# A nanobody against a sorbose PTS IIB component

The surface this nanobody covered on its target, the PTS system sorbose subfamily IIB component from Bacillota, combined a largely hydrophobic helix with neighbouring loops rich in basic side chains. Every structure and outcome here was computed rather than measured, so read each effect on binding as a prediction.

Target sequence: MMINLIRCDDRLIHGQCMTRLVQHYFIKNIIVIDEFTATNPAMKYVVEKIAMPGMKNEVYTIDQAAAPIREAVNSKTGTMIVFRFPTIARALFDQVPELPKSLMIGPVQKRDDTITVQDGTYLTRSEIDDLDYLDAKGIEIFFQVVPDMKRIEFKEFKNKIK

Starting nanobody: QVQLVETGGGLVQAGGSLRLSCAASGNISSIDIYGWFRQAPGKQRELVAAINEAGNKYYADSVKGRFTISRDNTKGSVYLQMNSLKPEDTAVYYCAAFDLSARGGWSVYWGRGTQVTVSS

This is the structural model for those sequences.
Amino acid sequence: MMINLIRCDDRLIHGQCMTRLVQHYFIKNIIVIDEFTATNPAMKYVVEKIAMPGMKNEVYTIDQAAAPIREAVNSKTGTMIVFRFPTIARALFDQVPELPKSLMIGPVQKRDDTITVQDGTYLTRSEIDDLDYLDAKGIEIFFQVVPDMKRIEFKEFKNKIK
Amino acid sequence: QVQLVETGGGLVQAGGSLRLSCAASGNISSIDIYGWFRQAPGKQRELVAAINEAGNKYYADSVKGRFTISRDNTKGSVYLQMNSLKPEDTAVYYCAAFDLSARGGWSVYWGRGTQVTVSS
């Protein structure tokens, strides 16, 4: 029950899905990996303080995240790791190979040159390549907005898009 | 750009109540967190309360149980209900909006403030 969810979500903890995720995955701690938030002291402070009751938020850059994540792996309390984009997932699993080999891809908004995965989830070709890399390393990758909605496996998605 | 306009400040007796309103306009779809800050004479500006889109909230210890932050997503409005007011709550209250978007860069928007004065 140490690392209970690893999620890509471009709204981080601020989207409306968080309550359902926290309850479903028994989360008590959230590790946010976001360069912008982590390097701006005022924003880091506010994001760390706006935790749900009984929960803790910690904000790190990818370069800072390995040590607190390794501590969370050995913890008895449930932790969620959240970041905006698949490129962070690739760096994360390369840095901390002891992580659970599961990755949820939640909402990621349209940007230039994105491909539609499902309503609310849009990825660039480069981001899909990052997921393909992780898939080849045995990471189970799936697309799901919240636990009670349809789950789409990455292997099924990649087979359809060549 | 985001514009923030605070209303609802004024003079009130200790023990009384005020409701502050913040109307947000412009490109507000990217705002992740709204906050209320206050600055008393001779003191640094301090975070009083914050709320994000998920509904998570923060309150400073000095106001817990007395102040309530809320938002109306359909109107782009943020409120601070202030009950059991004390003279030490006297300050200029500022609405703030935090755009934490990775695409648009970091931005914090501030209102011009509204005075709250709590008399003995």

Residues are numbered sequentially along each chain, not by an antibody scheme. At the start, the target's helical M43, Y45, V46, K49 and I50 met binder I33, L47, Y58 and F98. In the target's loops, R11 formed salt bridges with binder D32 and E53, H14 lay against all three CDRs, and R84 met CDR3. Each mutant was made from, and compared with, the incumbent, the best design so far.

## 1. A50→F, E53→H, A54→T

These CDR2 changes were predicted to impair binding greatly. Binder E53 had paired with target R11, and A54 had made a backbone hydrogen bond to target H14. The mutant could not be placed reliably, so its contacts offered no explanation.

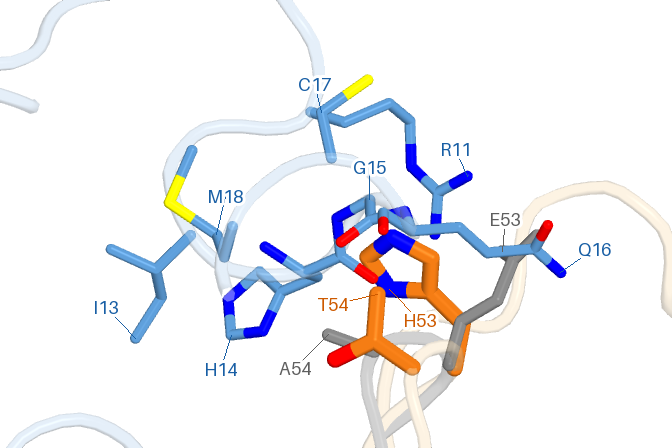
E53→H and A54→T near target R11, H14 and G15, with the mutant laid onto the earlier pose (old side chains gray, new ones orange, target residues blue). The close-ups each come from a single predicted structure, whose polar contacts are dashed; the description keeps to bonds found in a majority of the models.

## 2. N52→L, Y58→F, S101→Q

For this trio, the prediction was greatly impaired binding. Leucine removed the amide with which binder N52 could hydrogen-bond to target H14, and phenylalanine removed the hydroxyl of Y58, which had rested on target K49. With no trustworthy pose, the cause remained unclear.

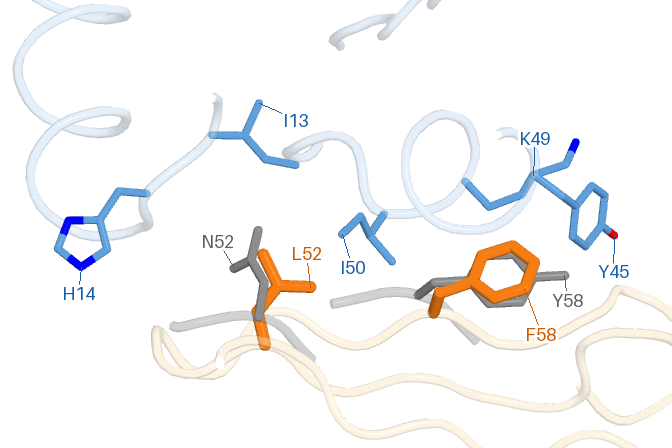
N52→L and Y58→F near target H14, K49 and I50.

## 3. E53→D, A102→G

Shortening these side chains was predicted to improve binding greatly, and the mutant became the incumbent. The shorter acid at 53 gave up its salt bridge to target R11, and G102 only grazed target R84. Two hydrogen bonds to target H14 disappeared, while binder L47, S101 and R103 gained packing on target V46, R11 and Q109, respectively. The loops may have settled more comfortably, but neither change could be credited alone.

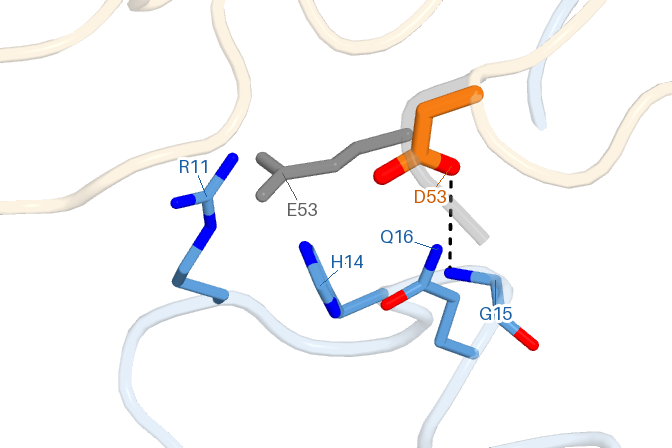
E53→D near target R11, H14 and G15.

## 4. Y58→R

On its own, Y58→R was predicted to impair binding greatly. The tyrosine had packed against target K49, whereas arginine reached toward target I50, M52 and P53 and hydrogen-bonded to the A51 backbone. Binder L47 also lost target V46. An uncharged ring probably suited the lysine's hydrocarbon stem better than another positive side chain.

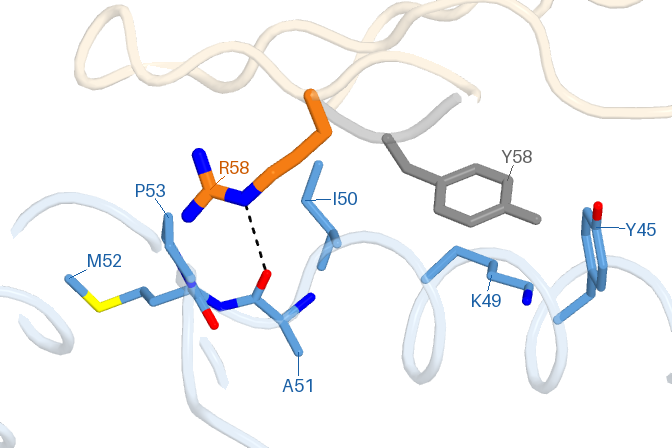
Y58→R near target K49, I50, A51, M52 and P53.

## 5. S30→R, N52→K

Binding was predicted to be impaired by this pair. R30 in CDR1 found no stable partner, and K52 exchanged packing on target I50 for a hydrogen bond to the target's I13 backbone. Adding positive charge near target R11 may have been unfavorable.

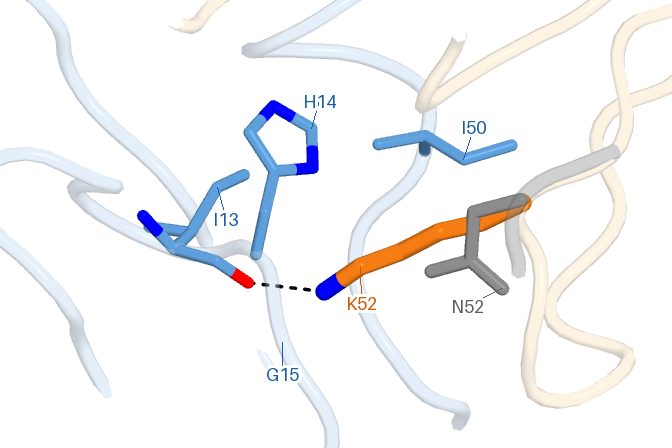
N52→K near target I13, H14 and I50.

## 6. W106→S

This single CDR3 change was predicted to improve binding and was carried forward. The tryptophan had touched target L12, D34, F36, M43 and R84, whereas serine made no lasting contact. However, binder S107 now packed on target F36 and M43, and L100 reached target I13. The bulky ring may have kept its neighbours from fitting, despite its own extensive contacts.

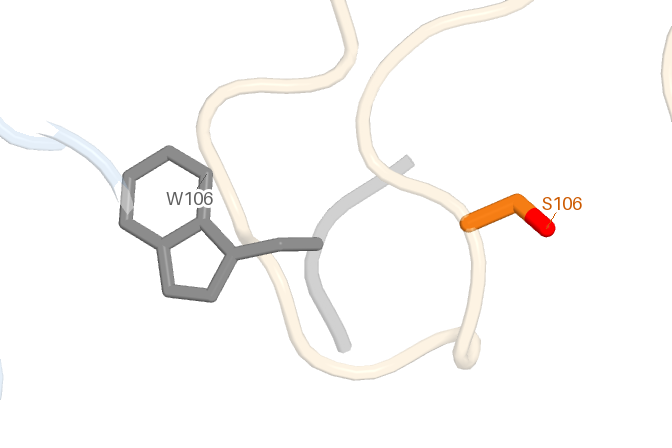
W106→S with the old binder laid onto the new pose and no target residue near enough to draw.

## 7. D53→A, Y58→S

Together, these changes were predicted to impair binding greatly. In the incumbent, D53 hydrogen-bonded to the backbone of target G15, which alanine's methyl group could not do. S58 still touched target K49 and bonded to its backbone, but lacked the ring's broad surface. Either loss could have mattered.

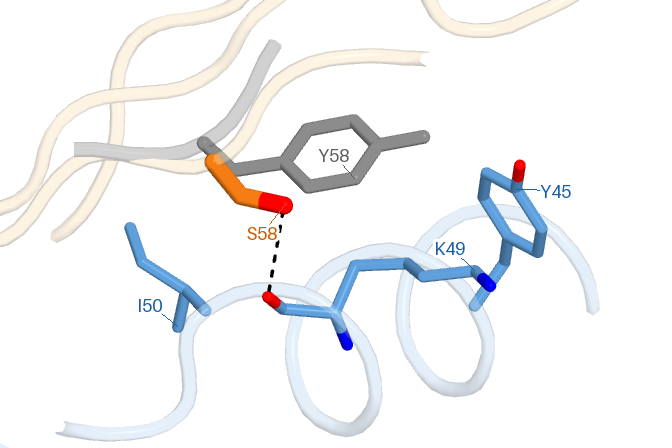
Y58→S near target Y45, K49 and I50.

## 8. D32→R, I51→L, V108→W

This mutant was predicted to impair binding severely, and its pose shifted. Reversing the charge at binder 32 replaced a salt bridge with a close approach to the equally positive target R11, a plausible cause. L51 remained peripheral, and W108 extended from target M43 to V46, while binder D53 lost its bond to target G15.

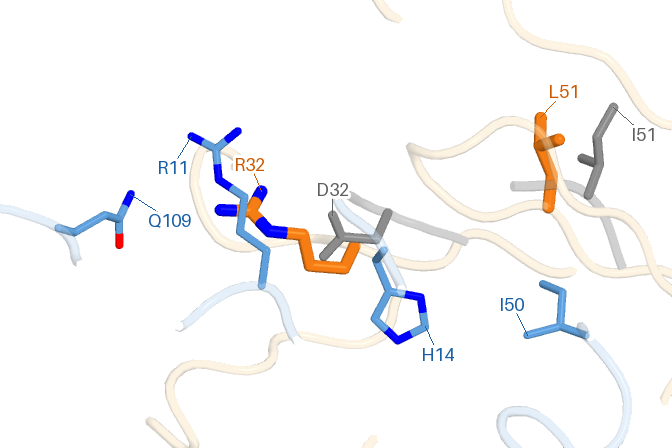
D32→R and I51→L near target R11, H14 and I50.

## 9. S106→A, S107→Y

These changes were predicted to leave binding about the same, so the incumbent stayed. Alanine, like serine, made no persistent contact at 106. Y107 kept the packing on target F36 and M43 and added R84, suggesting room for a ring but little reward.

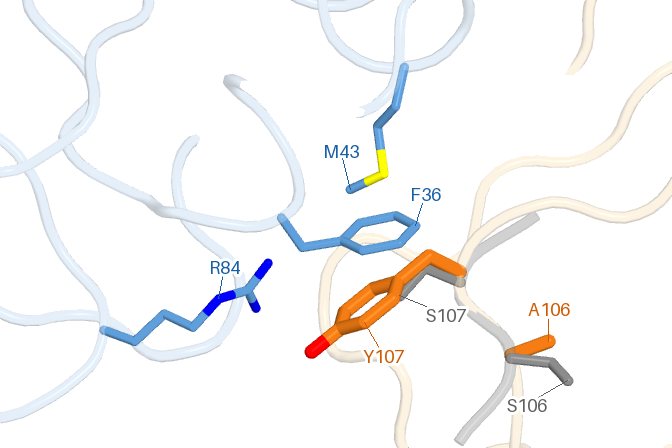
S106→A and S107→Y near target F36, M43 and R84.

## 10. A50→F, F98→W, R103→Q

The three changes were predicted to impair binding greatly. F50 gained packing on target Y45 and V46, but W98 lost target A42, and Q103 had no steady partner. Binder L47, V108 and W110 all lost contacts with the target helix, so the larger rings may have disturbed a close fit.

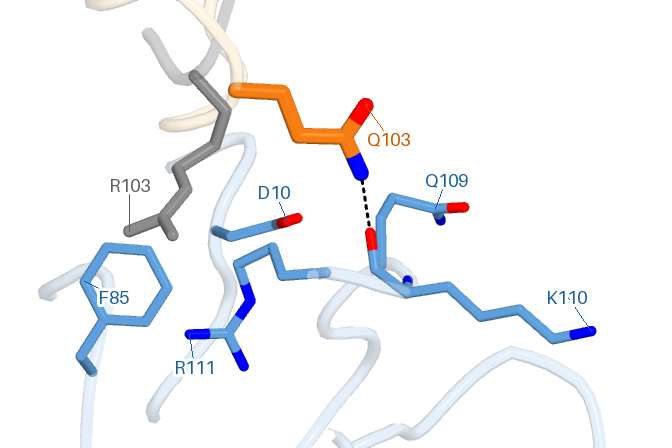
R103→Q near target D10, Q109 and R111.

## 11. I31→W, D53→N, Y58→W

Greatly impaired binding was predicted for this combination. W31 found no partner, and the neutral N53 lost the hydrogen bond to target G15. W58 kept target K49 and added I50, yet binder A54, L100 and S107 each lost packing. Retaining an aromatic at 58 was not enough here.

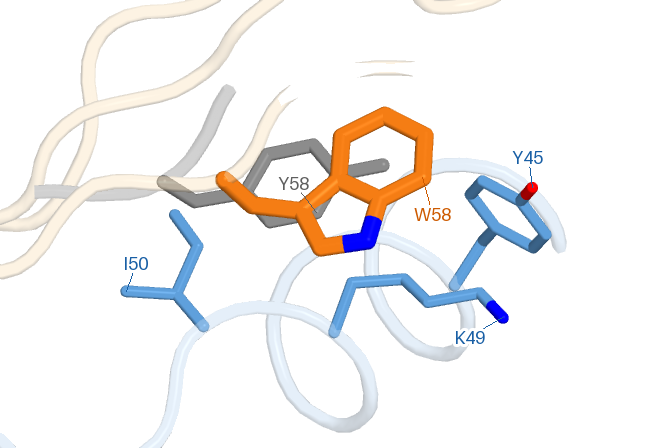
Y58→W near target Y45, K49 and I50.

## 12. S101→M

Alone, this CDR3 change was predicted to impair binding. Serine had only brushed the target's loops, whereas methionine packed on target D10, R11 and Q109, and binder L100 lost target I13. A larger side chain probably fitted poorly among these polar residues.

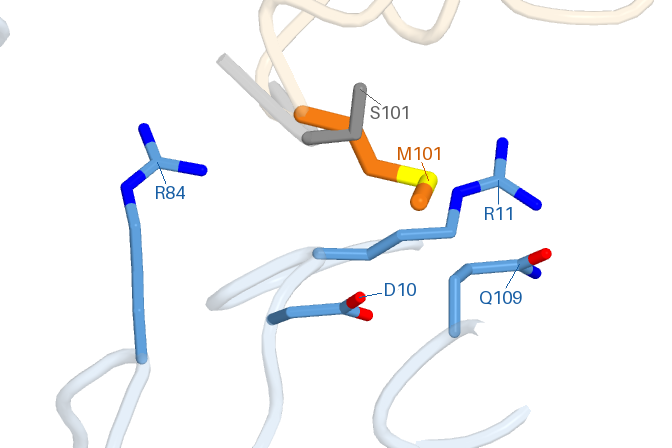
S101→M near target D10, R11, R84 and Q109.

## 13. S101→W, S107→I

This pair was predicted to impair binding. W101 packed on target R11 and Q109 and made hydrogen bonds to Q109 and R84, while I107 lost target F36 and scarcely reached M43. Binder L100 again left target I13, consistent with bulk at 101 displacing its neighbour.

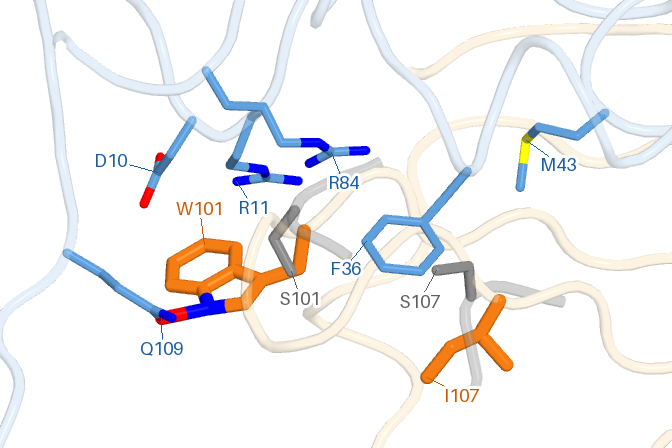
S101→W and S107→I near target R11, F36, M43, R84 and Q109.

## 14. A54→G, Y58→N

Binding was predicted to be impaired by these CDR2 changes. Glycine gave up most of alanine's contact with target G15. N58 still touched target K49 and bonded to its backbone, but binder L47 lost target V46. New polar contacts, including a salt bridge from binder D53 to target R11, apparently did not compensate.

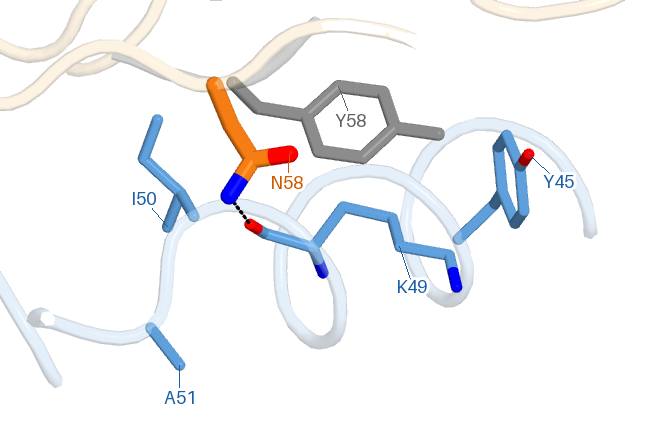
Y58→N near target K49, I50 and A51.

## 15. Y58→R, F98→Y

These changes were predicted to impair binding greatly. R58 now sat close to the like-charged target K49, while Y98 kept target M43 and V46 but lost A42. A hydroxyl may suit that nonpolar patch poorly, although Y58→R alone had already produced a large predicted loss.

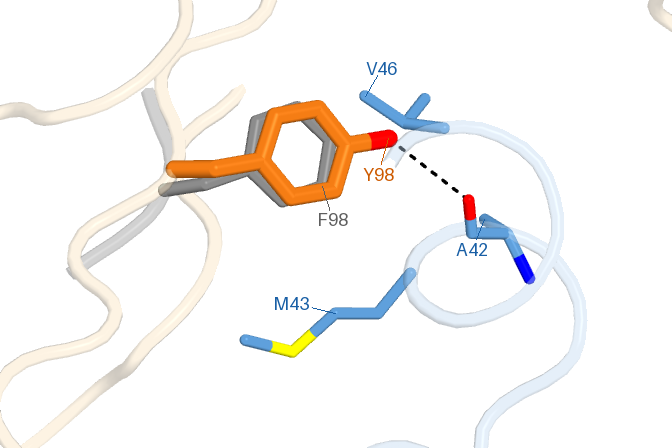
F98→Y near target A42, M43 and V46.

## 16. A54→V, L100→N, S107→V

For this mutant, the prediction was impaired binding. V54 stayed on target G15, though binder D53 lost its bond there, and V107 lost target F36. N100 gained hydrogen bonds to target T37 and R84 but left I13. Such bonds must repay the cost of shedding water, and may not have made up for leucine's packing.

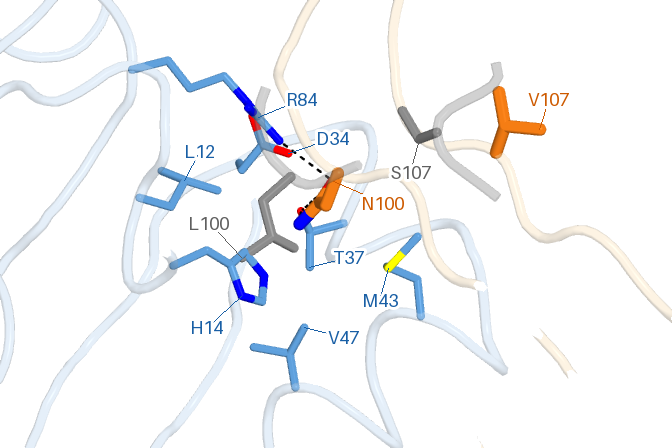
L100→N and S107→V near target T37, M43 and R84.

## 17. A54→I, D99→R, S106→P

This trio was predicted to improve binding and became the incumbent. I54 extended from target G15 to Q16, and P106 packed on target F36 and R84, while R99, like the aspartate, only grazed target M43. Binder N56 gained hydrogen bonds to the target's I50 and A51 backbone, and S101 gained one to R84, although L100 and S107 lost packing. Proline may have steadied CDR3, but no change was isolated.

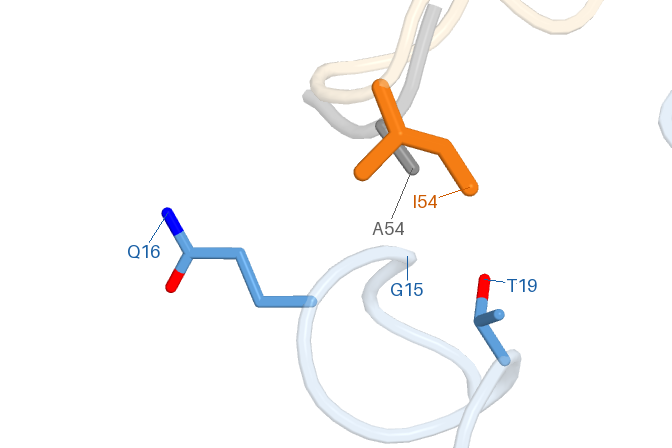
A54→I near target G15, Q16 and T19.

## 18. N52→W, I54→Y, F98→L

These changes were predicted to impair binding greatly. W52 spread across target I13, H14 and I50, but Y54 lost target Q16 and L98 lost target A42. The hydrogen bonds from binder D53 to target G15 and from S101 to target R84 also vanished. Two large rings may have crowded CDR2.

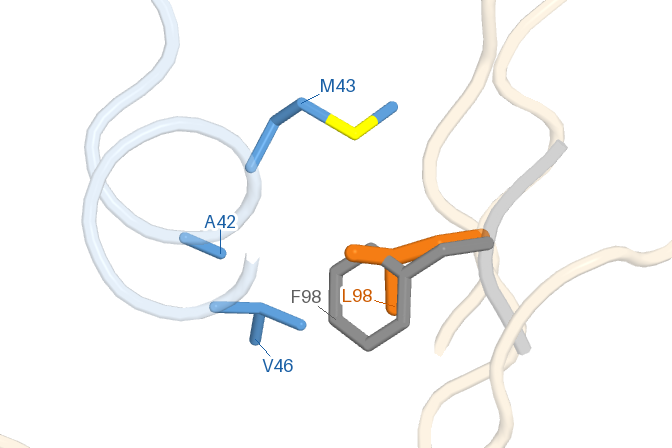
F98→L near target A42, M43 and V46.

## The final design

Mutant 17 was the best overall, with a confidently modelled interface and binding predicted to be greatly improved over the start. It carried E53→D, A54→I, D99→R, A102→G and W106→P.

Final nanobody: QVQLVETGGGLVQAGGSLRLSCAASGNISSIDIYGWFRQAPGKQRELVAAINDIGNKYYADSVKGRFTISRDNTKGSVYLQMNSLKPEDTAVYYCAAFRLSGRGGPSVYWGRGTQVTVSS

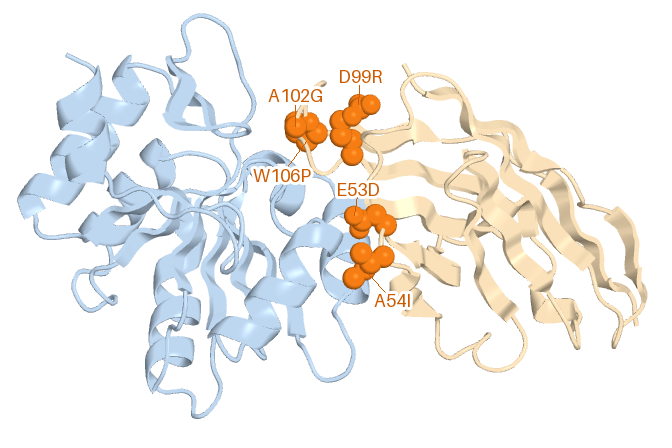
The final complex, with the target pale blue, the binder pale orange and the side chains that differ from the start as orange spheres.

## What this target wants

The predictions favored a close, largely hydrophobic fit against the target helix. Binder F98 covered target A42, M43 and V46, supported by I33, F37, L47, V108 and W110, while Y58 lay on target K49. Every mutant replacing F98 or Y58 fared worse, although only Y58→R was tested alone.

Around that core, they favored an acid at binder 32 facing target R11, asparagines at 52 and 56 near target I50, aspartate at 53 bonding to the target's G15 backbone, and isoleucine at 54 against target G15 and Q16. In CDR3, they favored leucine at 100 on target I13, a small serine at 101 beside target R84, and a compact residue at 106. Most of these preferences were inferred from combined changes.

The predictions argued against positive charge facing target R11 or K49, bulk at binder 101, and tryptophan at 106. Added contacts often came at a neighbour's expense, so each change is best judged across the whole interface.